# Fitting a helical minibinder to a flavodoxin domain

How can a helix satisfy a surface built largely from loops? This site, on a flavodoxin domain-containing protein from the Terrabacteria group, mixes aromatic and aliphatic side chains with positive charges and exposed backbone. A binder has to cover the greasy patches while giving the polar groups partners to replace the water they lose. Every statement about binding here, whether structure or outcome, rests on computation rather than experiment.

Target sequence: MKTAIVYYSKHHENTKKLLDAIAQKYEVTLINVTCPETDDLSEYDFVGFASGIYYGKMHKAVLQYAEKNLPEHKKVFFMYTCGIVRAAHTNSIRKIAEEKHAEILGEYGCIGFDTFGPLKLIGGKGKGHPNAEEIRGAVEFYKEIATV

Starting binder, 76 residues: VPSRRERRLKRLLEEALERLGEAIDRMERREEYDEELLEQMAIFYSEVVDLDEMGMSEDQLEKAIAIMREMIRRAQ

Predicted starting complex, target first:
């Protein structure tokens, strides 16, 4: 069983913290969309898509990668970090997956603010996120969807 | 209870968010655009939406509004 997780994570790398915890316990290939190791997802049984939330959706680089490279009928899952977890945050990636007739296994969202650049000037909330419980939740989420 | 000033700043924040969203939409339709500026606009939009729901002080509201207006100006 092979899993790839296609991701975008920057600055404090809140999303990457979740993925690193999964990769520490399970064999997964992490593909950074800014310098992707591969565009060929055909060898993977499961494909995850992960990022923070940009203009209400996953980062456009993740969406573009999925649109270009996700094979038909793949098993997929989504992971994201944000200030407030909302079902709408995965609408765009879900639409792409549905257009590829993917089997959507689930999604996991948790708190994780970026505090870079302009956001440092206004001060944020949610320091200490993702916390240990949220990180364990991401690992448990992956365990449940990958051992189907 | 929010003050008169806080209510005014909340209206200005909502207006700035709407205009920022429009600027993002316009920028994405261009043949070429400042990718770093677009990314800053997009993440700032989403995090301000969340911070506003959680509650921001009047000082935070003023700063957020000013930052968004400058991003919009730079995107023109």
């Amino acid at each position: 069983m092979k899993t790839a997780i296609v991701y975008y994570s920057k600055h404090h790398e809140n999303t990457k913290k979740l993925l690193d915890a999964i990769a520490q316990k399970y064999e997964v290939t992490l593909i950074n969309v800014t310098c992707p190791e591969t565009d060929d997802l055909s060898e993977y049984d499961f494909v995850g898509f992960a990022s923070g939330i940009y203009y209400g959706k996953m980062h456009k680089a993740v969406l573009q990668y999925a649109e270009k490279n996700l094979p038909e009928h793949k098993k997929v899952f989504f992971m994201y970090t944000c200030g407030i977890v909302r079902a709408a945050h995965t609408n765009s990636i879900r639409k792409i997956a549905e257009e590829k007739h993917a089997e959507i296994l689930g999604e996991y969202g948790c708190i994780g603010f970026d505090t870079f650049g302009p956001l440092k000037l206004i001060g944020g909330k949610g320091k200490g996120h993702p916390n240990a419980e949220e990180i364990r939740g991401a690992v448990e989420f992956y365990k449940e969807i990958a051992t189907v | 209870v929010p003050s008169r000033r806080e209510r005014r700043l909340k209206r200005l924040l909502e207006e700035a968010l709407e205009r920022l969203g429009e600027a993002i939409d316009r920028m994405e339709r261009r043949e070429e655009y400042d990718e770093e500026l677009l990314e800053q606009m997009a993440i700032f939009y989403s995090e301000v939406v969340d911070l506003d729901e959680m509650g921001m002080s009047e000082d935070q509201l003023e700063k957020a509004i000013a930052i968004m207006r400058e991003m919009i100006r730079r995107a023109q």

Each mutant is made from the template, the best design so far, and compared with it. Residues belong to the binder unless identified as the target's.

## D25→Y / A42→F

Problem: D25 in helix 1 lies against target Y55 and hydrogen-bonds to it. A42 in helix 2 touches target Y54 and pairs backbone to backbone with target Y55. What do two aromatic rings do here?

Solution: The pair is computed to be strongly unfavorable, and the template stays. No reliable binding pose emerges. Crowding around the target's tyrosines is plausible, but neither mutation is tested alone.

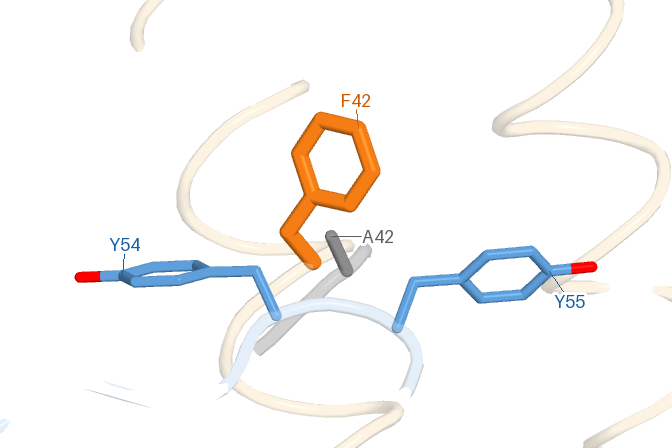
A42→F beside target Y54 and Y55, with the old side chain gray, the new one orange and target residues blue. Throughout, dashed lines are the polar contacts of just the one model drawn; the text follows the consensus of the predictions, so the two can differ.

## D50→H / G55→D

Problem: D50 in helix 2 hydrogen-bonds to the backbone of target G83 and I84 and forms a salt bridge with target R86. The backbone of loop residue G55 hydrogen-bonds to target K125. How do histidine and aspartate fare?

Solution: They are computed to be strongly unfavorable and are dropped. The binder cannot be placed with confidence. Histidine probably fails to replace the carboxylate, and losing glycine may strain the loop.

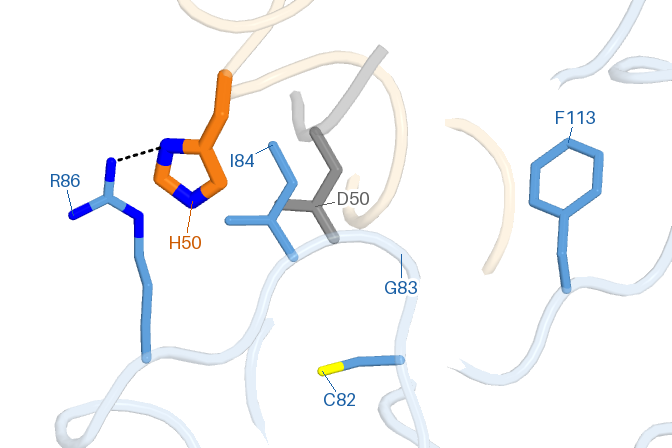
D50→H with target G83, I84, R86 and F113.

## D25→E / I43→M

Problem: D25 touches and hydrogen-bonds to target Y55, while I43 in helix 2 rests on target Y54. What follows from lengthening both side chains?

Solution: This mutant is computed to be favorable and becomes the template. E25 keeps the old contacts, and M43 reaches target D114 as well as Y54, although E47 stops packing against that aspartate. Target K60 gains a salt bridge from E35 and contact with L38. Flexible, unbranched methionine may fit the surface better, but either mutation could be responsible.

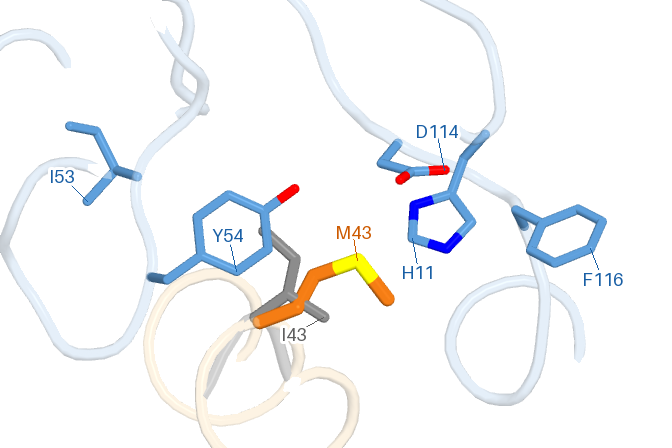
I43→M with target I53, Y54, D114 and F116.

## I24→N / E25→M

Problem: I24 and E25 in helix 1 both touch target Y55, and E25 also hydrogen-bonds to it. Can the polar and nonpolar roles trade places?

Solution: The exchange is computed to be strongly unfavorable, so the template stands. There is no trustworthy pose to inspect. Presumably asparagine covers the ring poorly, or methionine cannot replace the hydrogen bond.

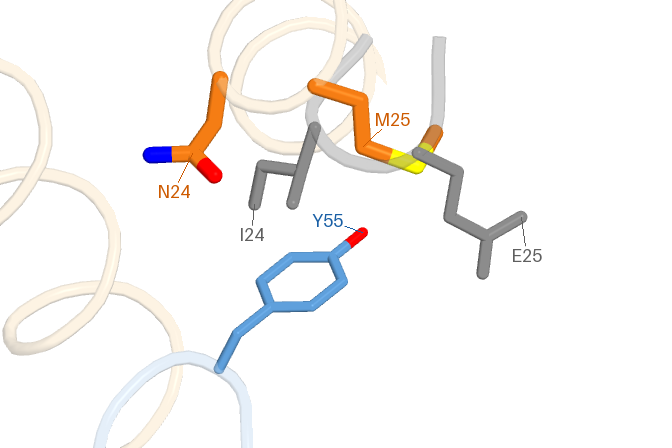
I24→N / E25→M beside target Y55.

## G21→L / E53→W

Problem: G21 in helix 1 sits by target Y55, hydrogen-bonding through its backbone. E53 in helix 2 touches target I84 and pairs with the charge of target R86. What does added bulk do?

Solution: The result is computed to be strongly unfavorable, and neither mutation is kept. With no dependable pose, crowding by leucine and loss of the salt bridge remain conjectures.

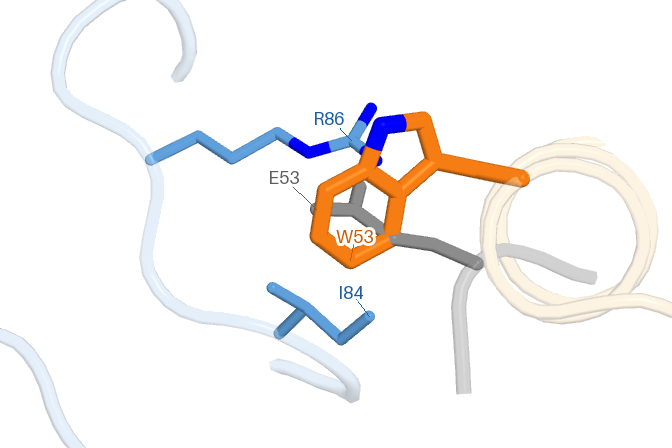
E53→W with target I84 and R86.

## L51→P / M71→S

Problem: L51 in helix 2 nestles against target F113 and I122, and M71 in helix 3 meets target P118. How do proline and serine compare?

Solution: Together they are computed to be strongly unfavorable and are discarded. Neither holds a steady target contact, and the binder shifts. New contacts, including Q40 with target F116, accompany the loss of the E35 and L38 contacts with target K60. Proline probably distorts helix 2, while serine offers little nonpolar surface.

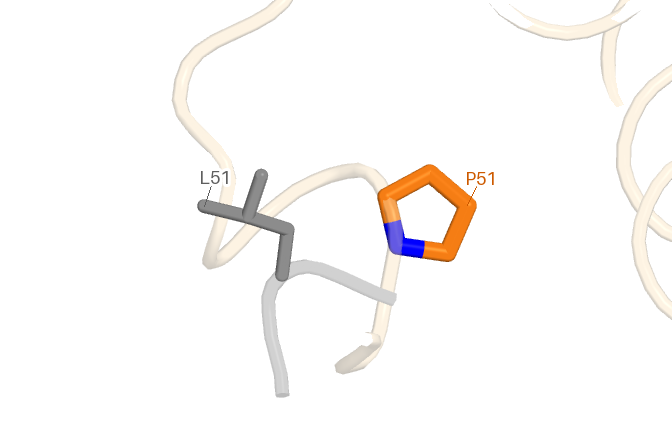
L51→P, with the template superimposed on the mutant and no target residue near enough to draw.

## Y33→R / E53→F

Problem: Loop residue Y33 touches and hydrogen-bonds to target K60. E53 contacts target I84 and forms a salt bridge with target R86. What happens when the charge changes at both positions?

Solution: The combination is computed to be unfavorable, leaving the template in place. R33 puts a positive charge near target K60, which loses its L38 contact. F53 still touches target I84 but cannot form the salt bridge. Both mutations likely weaken the charge match.

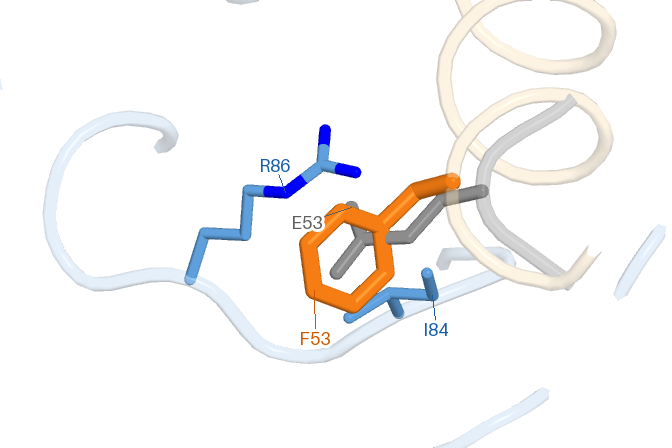
E53→F with target I84 and R86.

## E35→W / S46→N

Problem: In helix 2, E35 forms a salt bridge with target K60. S46 touches target I53 and hydrogen-bonds to the backbone of target Y55 and G56. How are larger residues received?

Solution: This mutant is computed to be unfavorable and is set aside. W35 only grazes target H59 and A61. N46 keeps its contacts with target I53 and G56 but loses the bond to target Y55. Serine may suit this loop's geometry better, though the lost salt bridge could also contribute.

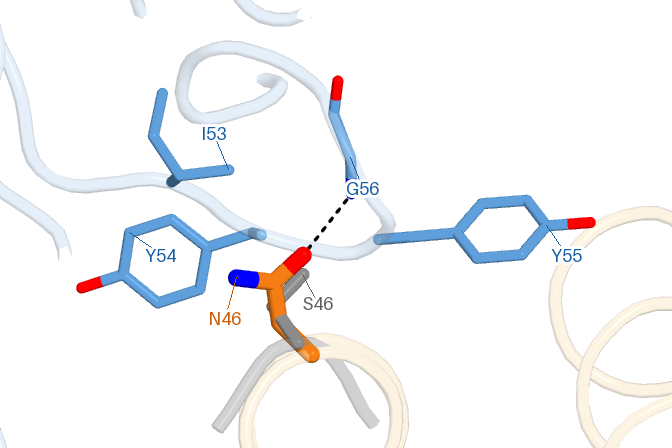
S46→N with target I53, Y54, Y55 and G56.

## I24→V / E53→W

Problem: I24 leans on target Y55, and E53 engages target I84 and R86. What comes of trimming one and enlarging the other?

Solution: The change is computed to be strongly unfavorable and is not carried forward. V24 still touches target Y55, but W53 finds no steady partner. D50 loses its bond to target G83, and L51 its contact with target F113. These losses point toward tryptophan as the cause, without isolating it.

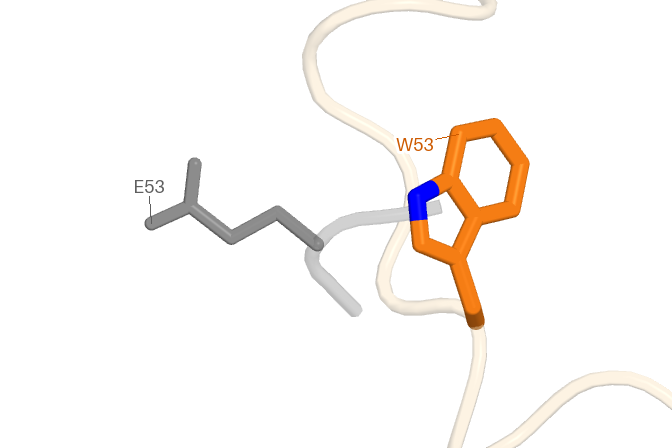
E53→W, with the template superimposed on the mutant and no target residue near enough to draw.

## E39→V / S46→L

Problem: E39 in helix 2 hydrogen-bonds to target Y8 and H59 and touches target Y54. S46 bonds to the backbone of target Y55 and G56. Can hydrocarbon side chains serve instead?

Solution: They are computed to be strongly unfavorable, and the template is retained. No convincing pose appears. Neither side chain can hydrogen-bond, so polar groups on the target would probably go unsatisfied.

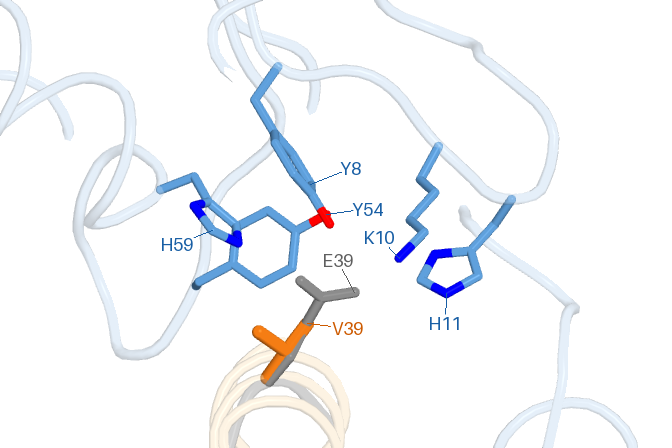
E39→V, with the mutant laid onto the template's pose, near target Y8, K10, Y54 and H59.

## D50→T / Q60→H

Problem: D50 bonds to the backbone of target G83 and I84 and pairs with target R86. Q60 in helix 3 hydrogen-bonds to the backbone of target I122. Are other polar residues equivalent?

Solution: These two are computed to be strongly unfavorable and are dropped. T50 still touches target G83, I84 and F113, and H60 touches target I122, but the hydrogen bonds and salt bridge at these positions disappear. Packing alone seems a poor substitute.

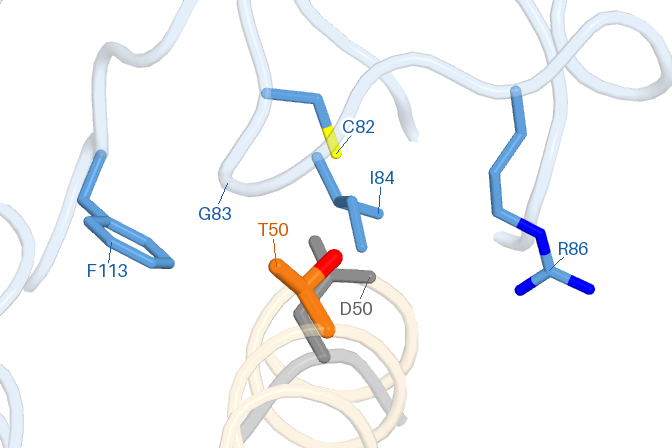
D50→T with target G83, I84, R86 and F113.

## E39→D / M54→L

Problem: E39 hydrogen-bonds to target Y8 and H59, while M54 in helix 2 covers target I84, F113 and K125. What does a shorter reach at both positions do?

Solution: The pair is computed to be favorable and gives the new template. D39 keeps the hydrogen bonds, packs against target H59 in place of Y8, and adds a salt bridge with target K10. L54 retains target I84 and F113. The shorter acid may fit more neatly, although glutamate also reaches target K10 in the starting design, and leucine may share the credit.

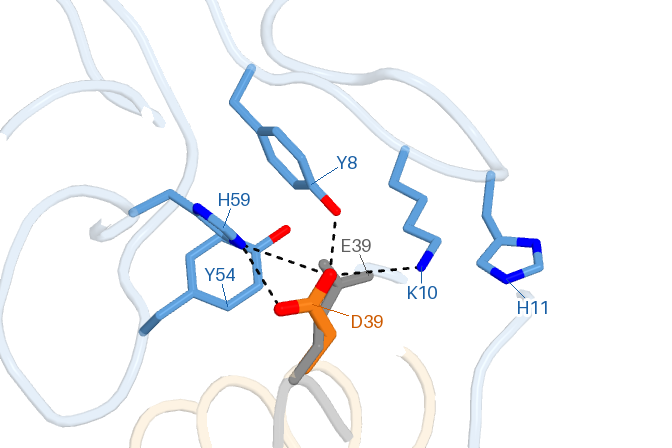
E39→D with target Y8, K10, Y54 and H59.

## G21→Q / D39→E

Problem: G21 now only brushes target Y55, and D39 engages target Y8, K10, Y54 and H59. How does glutamine fare alongside a return to glutamate?

Solution: The mutant is computed to be unfavorable, so G21 and D39 stay. Q21 touches and hydrogen-bonds to target Y55, and E39 keeps the polar partners, including target K10. However, I67 loses target L121 and M71 loses target P118. The longer side chains may ease helix 3 away, so that a local gain costs contacts elsewhere.

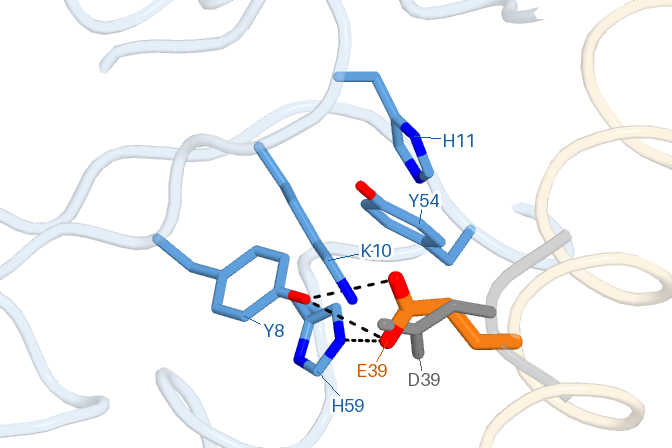
D39→E with target Y8, K10, Y54 and H59.

## A42→I / S46→Y

Problem: A42 touches target Y54, S46 touches target I53, and both hydrogen-bond to the backbone of that same loop. Is there room for more side chain?

Solution: The enlargement is computed to be strongly unfavorable and is discarded. The binder's placement becomes uncertain, plausibly because bulk holds helix 2 too far from the target's backbone.

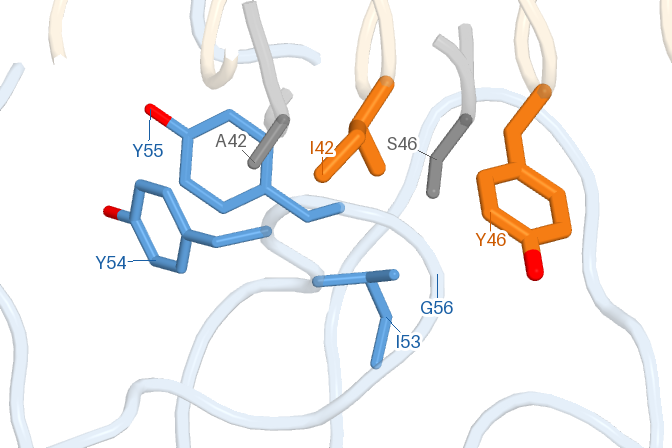
A42→I / S46→Y with target I53, Y54, Y55 and G56.

## Y45→W / R69→D

Problem: Y45 in helix 2 lies against target Y55, whereas R69 in helix 3 has no lasting target contact. What do a larger ring and a reversed charge bring?

Solution: Together they are computed to be favorable, and both enter the template. W45 still meets target Y55, and D69 has no steady partner on the target, so the contacts do not explain the gain. Broader ring packing or the more negative overall charge might contribute.

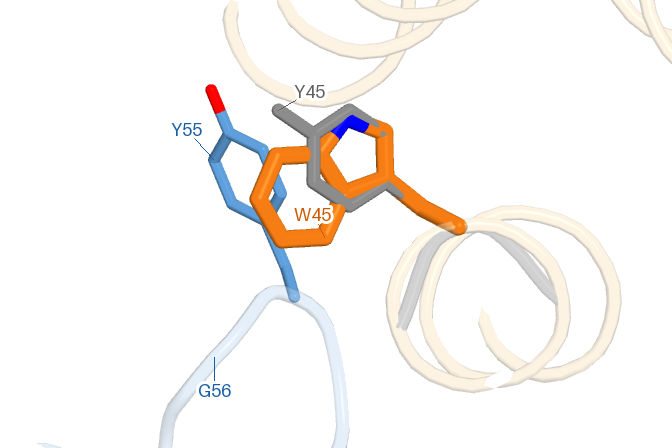
Y45→W beside target Y55 and G56.

## Y33→N / E35→Q

Problem: Y33 rests on target K60 and hydrogen-bonds to it, while E35 has no steady target contact in this template. How do two amides perform?

Solution: They are computed to be unfavorable, and the template holds. N33 loses target K60, and Q35 only skims target H59. Asparagine is probably too short to replace tyrosine, and removing a negative charge may also matter.

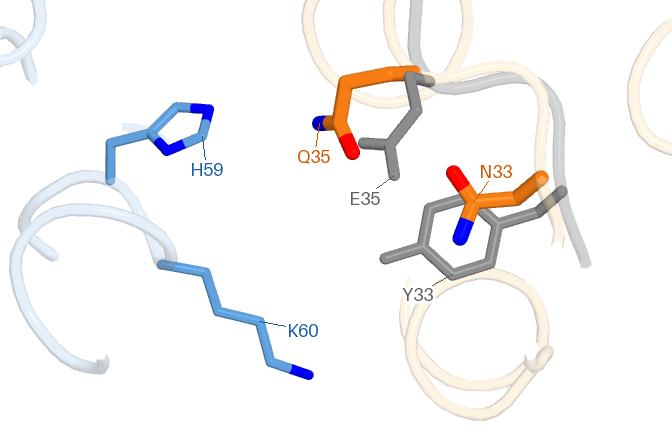
Y33→N / E35→Q with target H59 and K60.

## The resulting design

The best design carries D25→E / E39→D / I43→M / Y45→W / M54→L / R69→D. It is computed to be far more favorable than the start, and its interface is predicted with confidence.

Final sequence: VPSRRERRLKRLLEEALERLGEAIERMERREEYDEELLDQMAMFWSEVVDLDELGMSEDQLEKAIAIMDEMIRRAQ

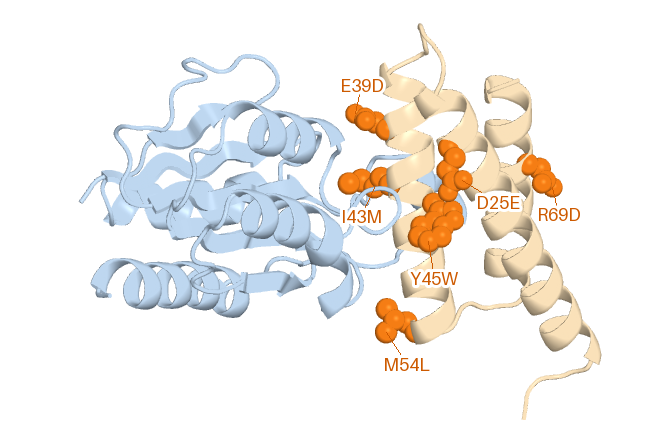
The whole final complex, with the target pale blue, the binder pale orange and side chains that differ from the start as orange spheres.

## What this target wants

The predictions favor an interface carried by helix 2, with acids facing the target's polar, basic patches. D39 meets target Y8, K10 and H59, E47 bonds to the backbone of target D114, and D50 and E53 pair with target R86. They also favor small residues, A42 and S46, where the helix approaches the backbone around target Y55. That tyrosine is surrounded by nonpolar I24, hydrogen-bonding E25 and aromatic W45, with G21 leaving room, while Y33 reaches target K60.

Hydrophobic side chains complete the modelled interface. M43 lies on target Y54, L51 on target F113 and L54 on target I84, while F44 and helix 3 cover the target's helix from P118 to I122.

The predictions disfavor bulk at positions 21, 42 and 46, removal of the acids at 39, 50 and 53, proline within helix 2, and positive charge beside target K60. Because every mutant carries two mutations, each preference for a single position remains an inference.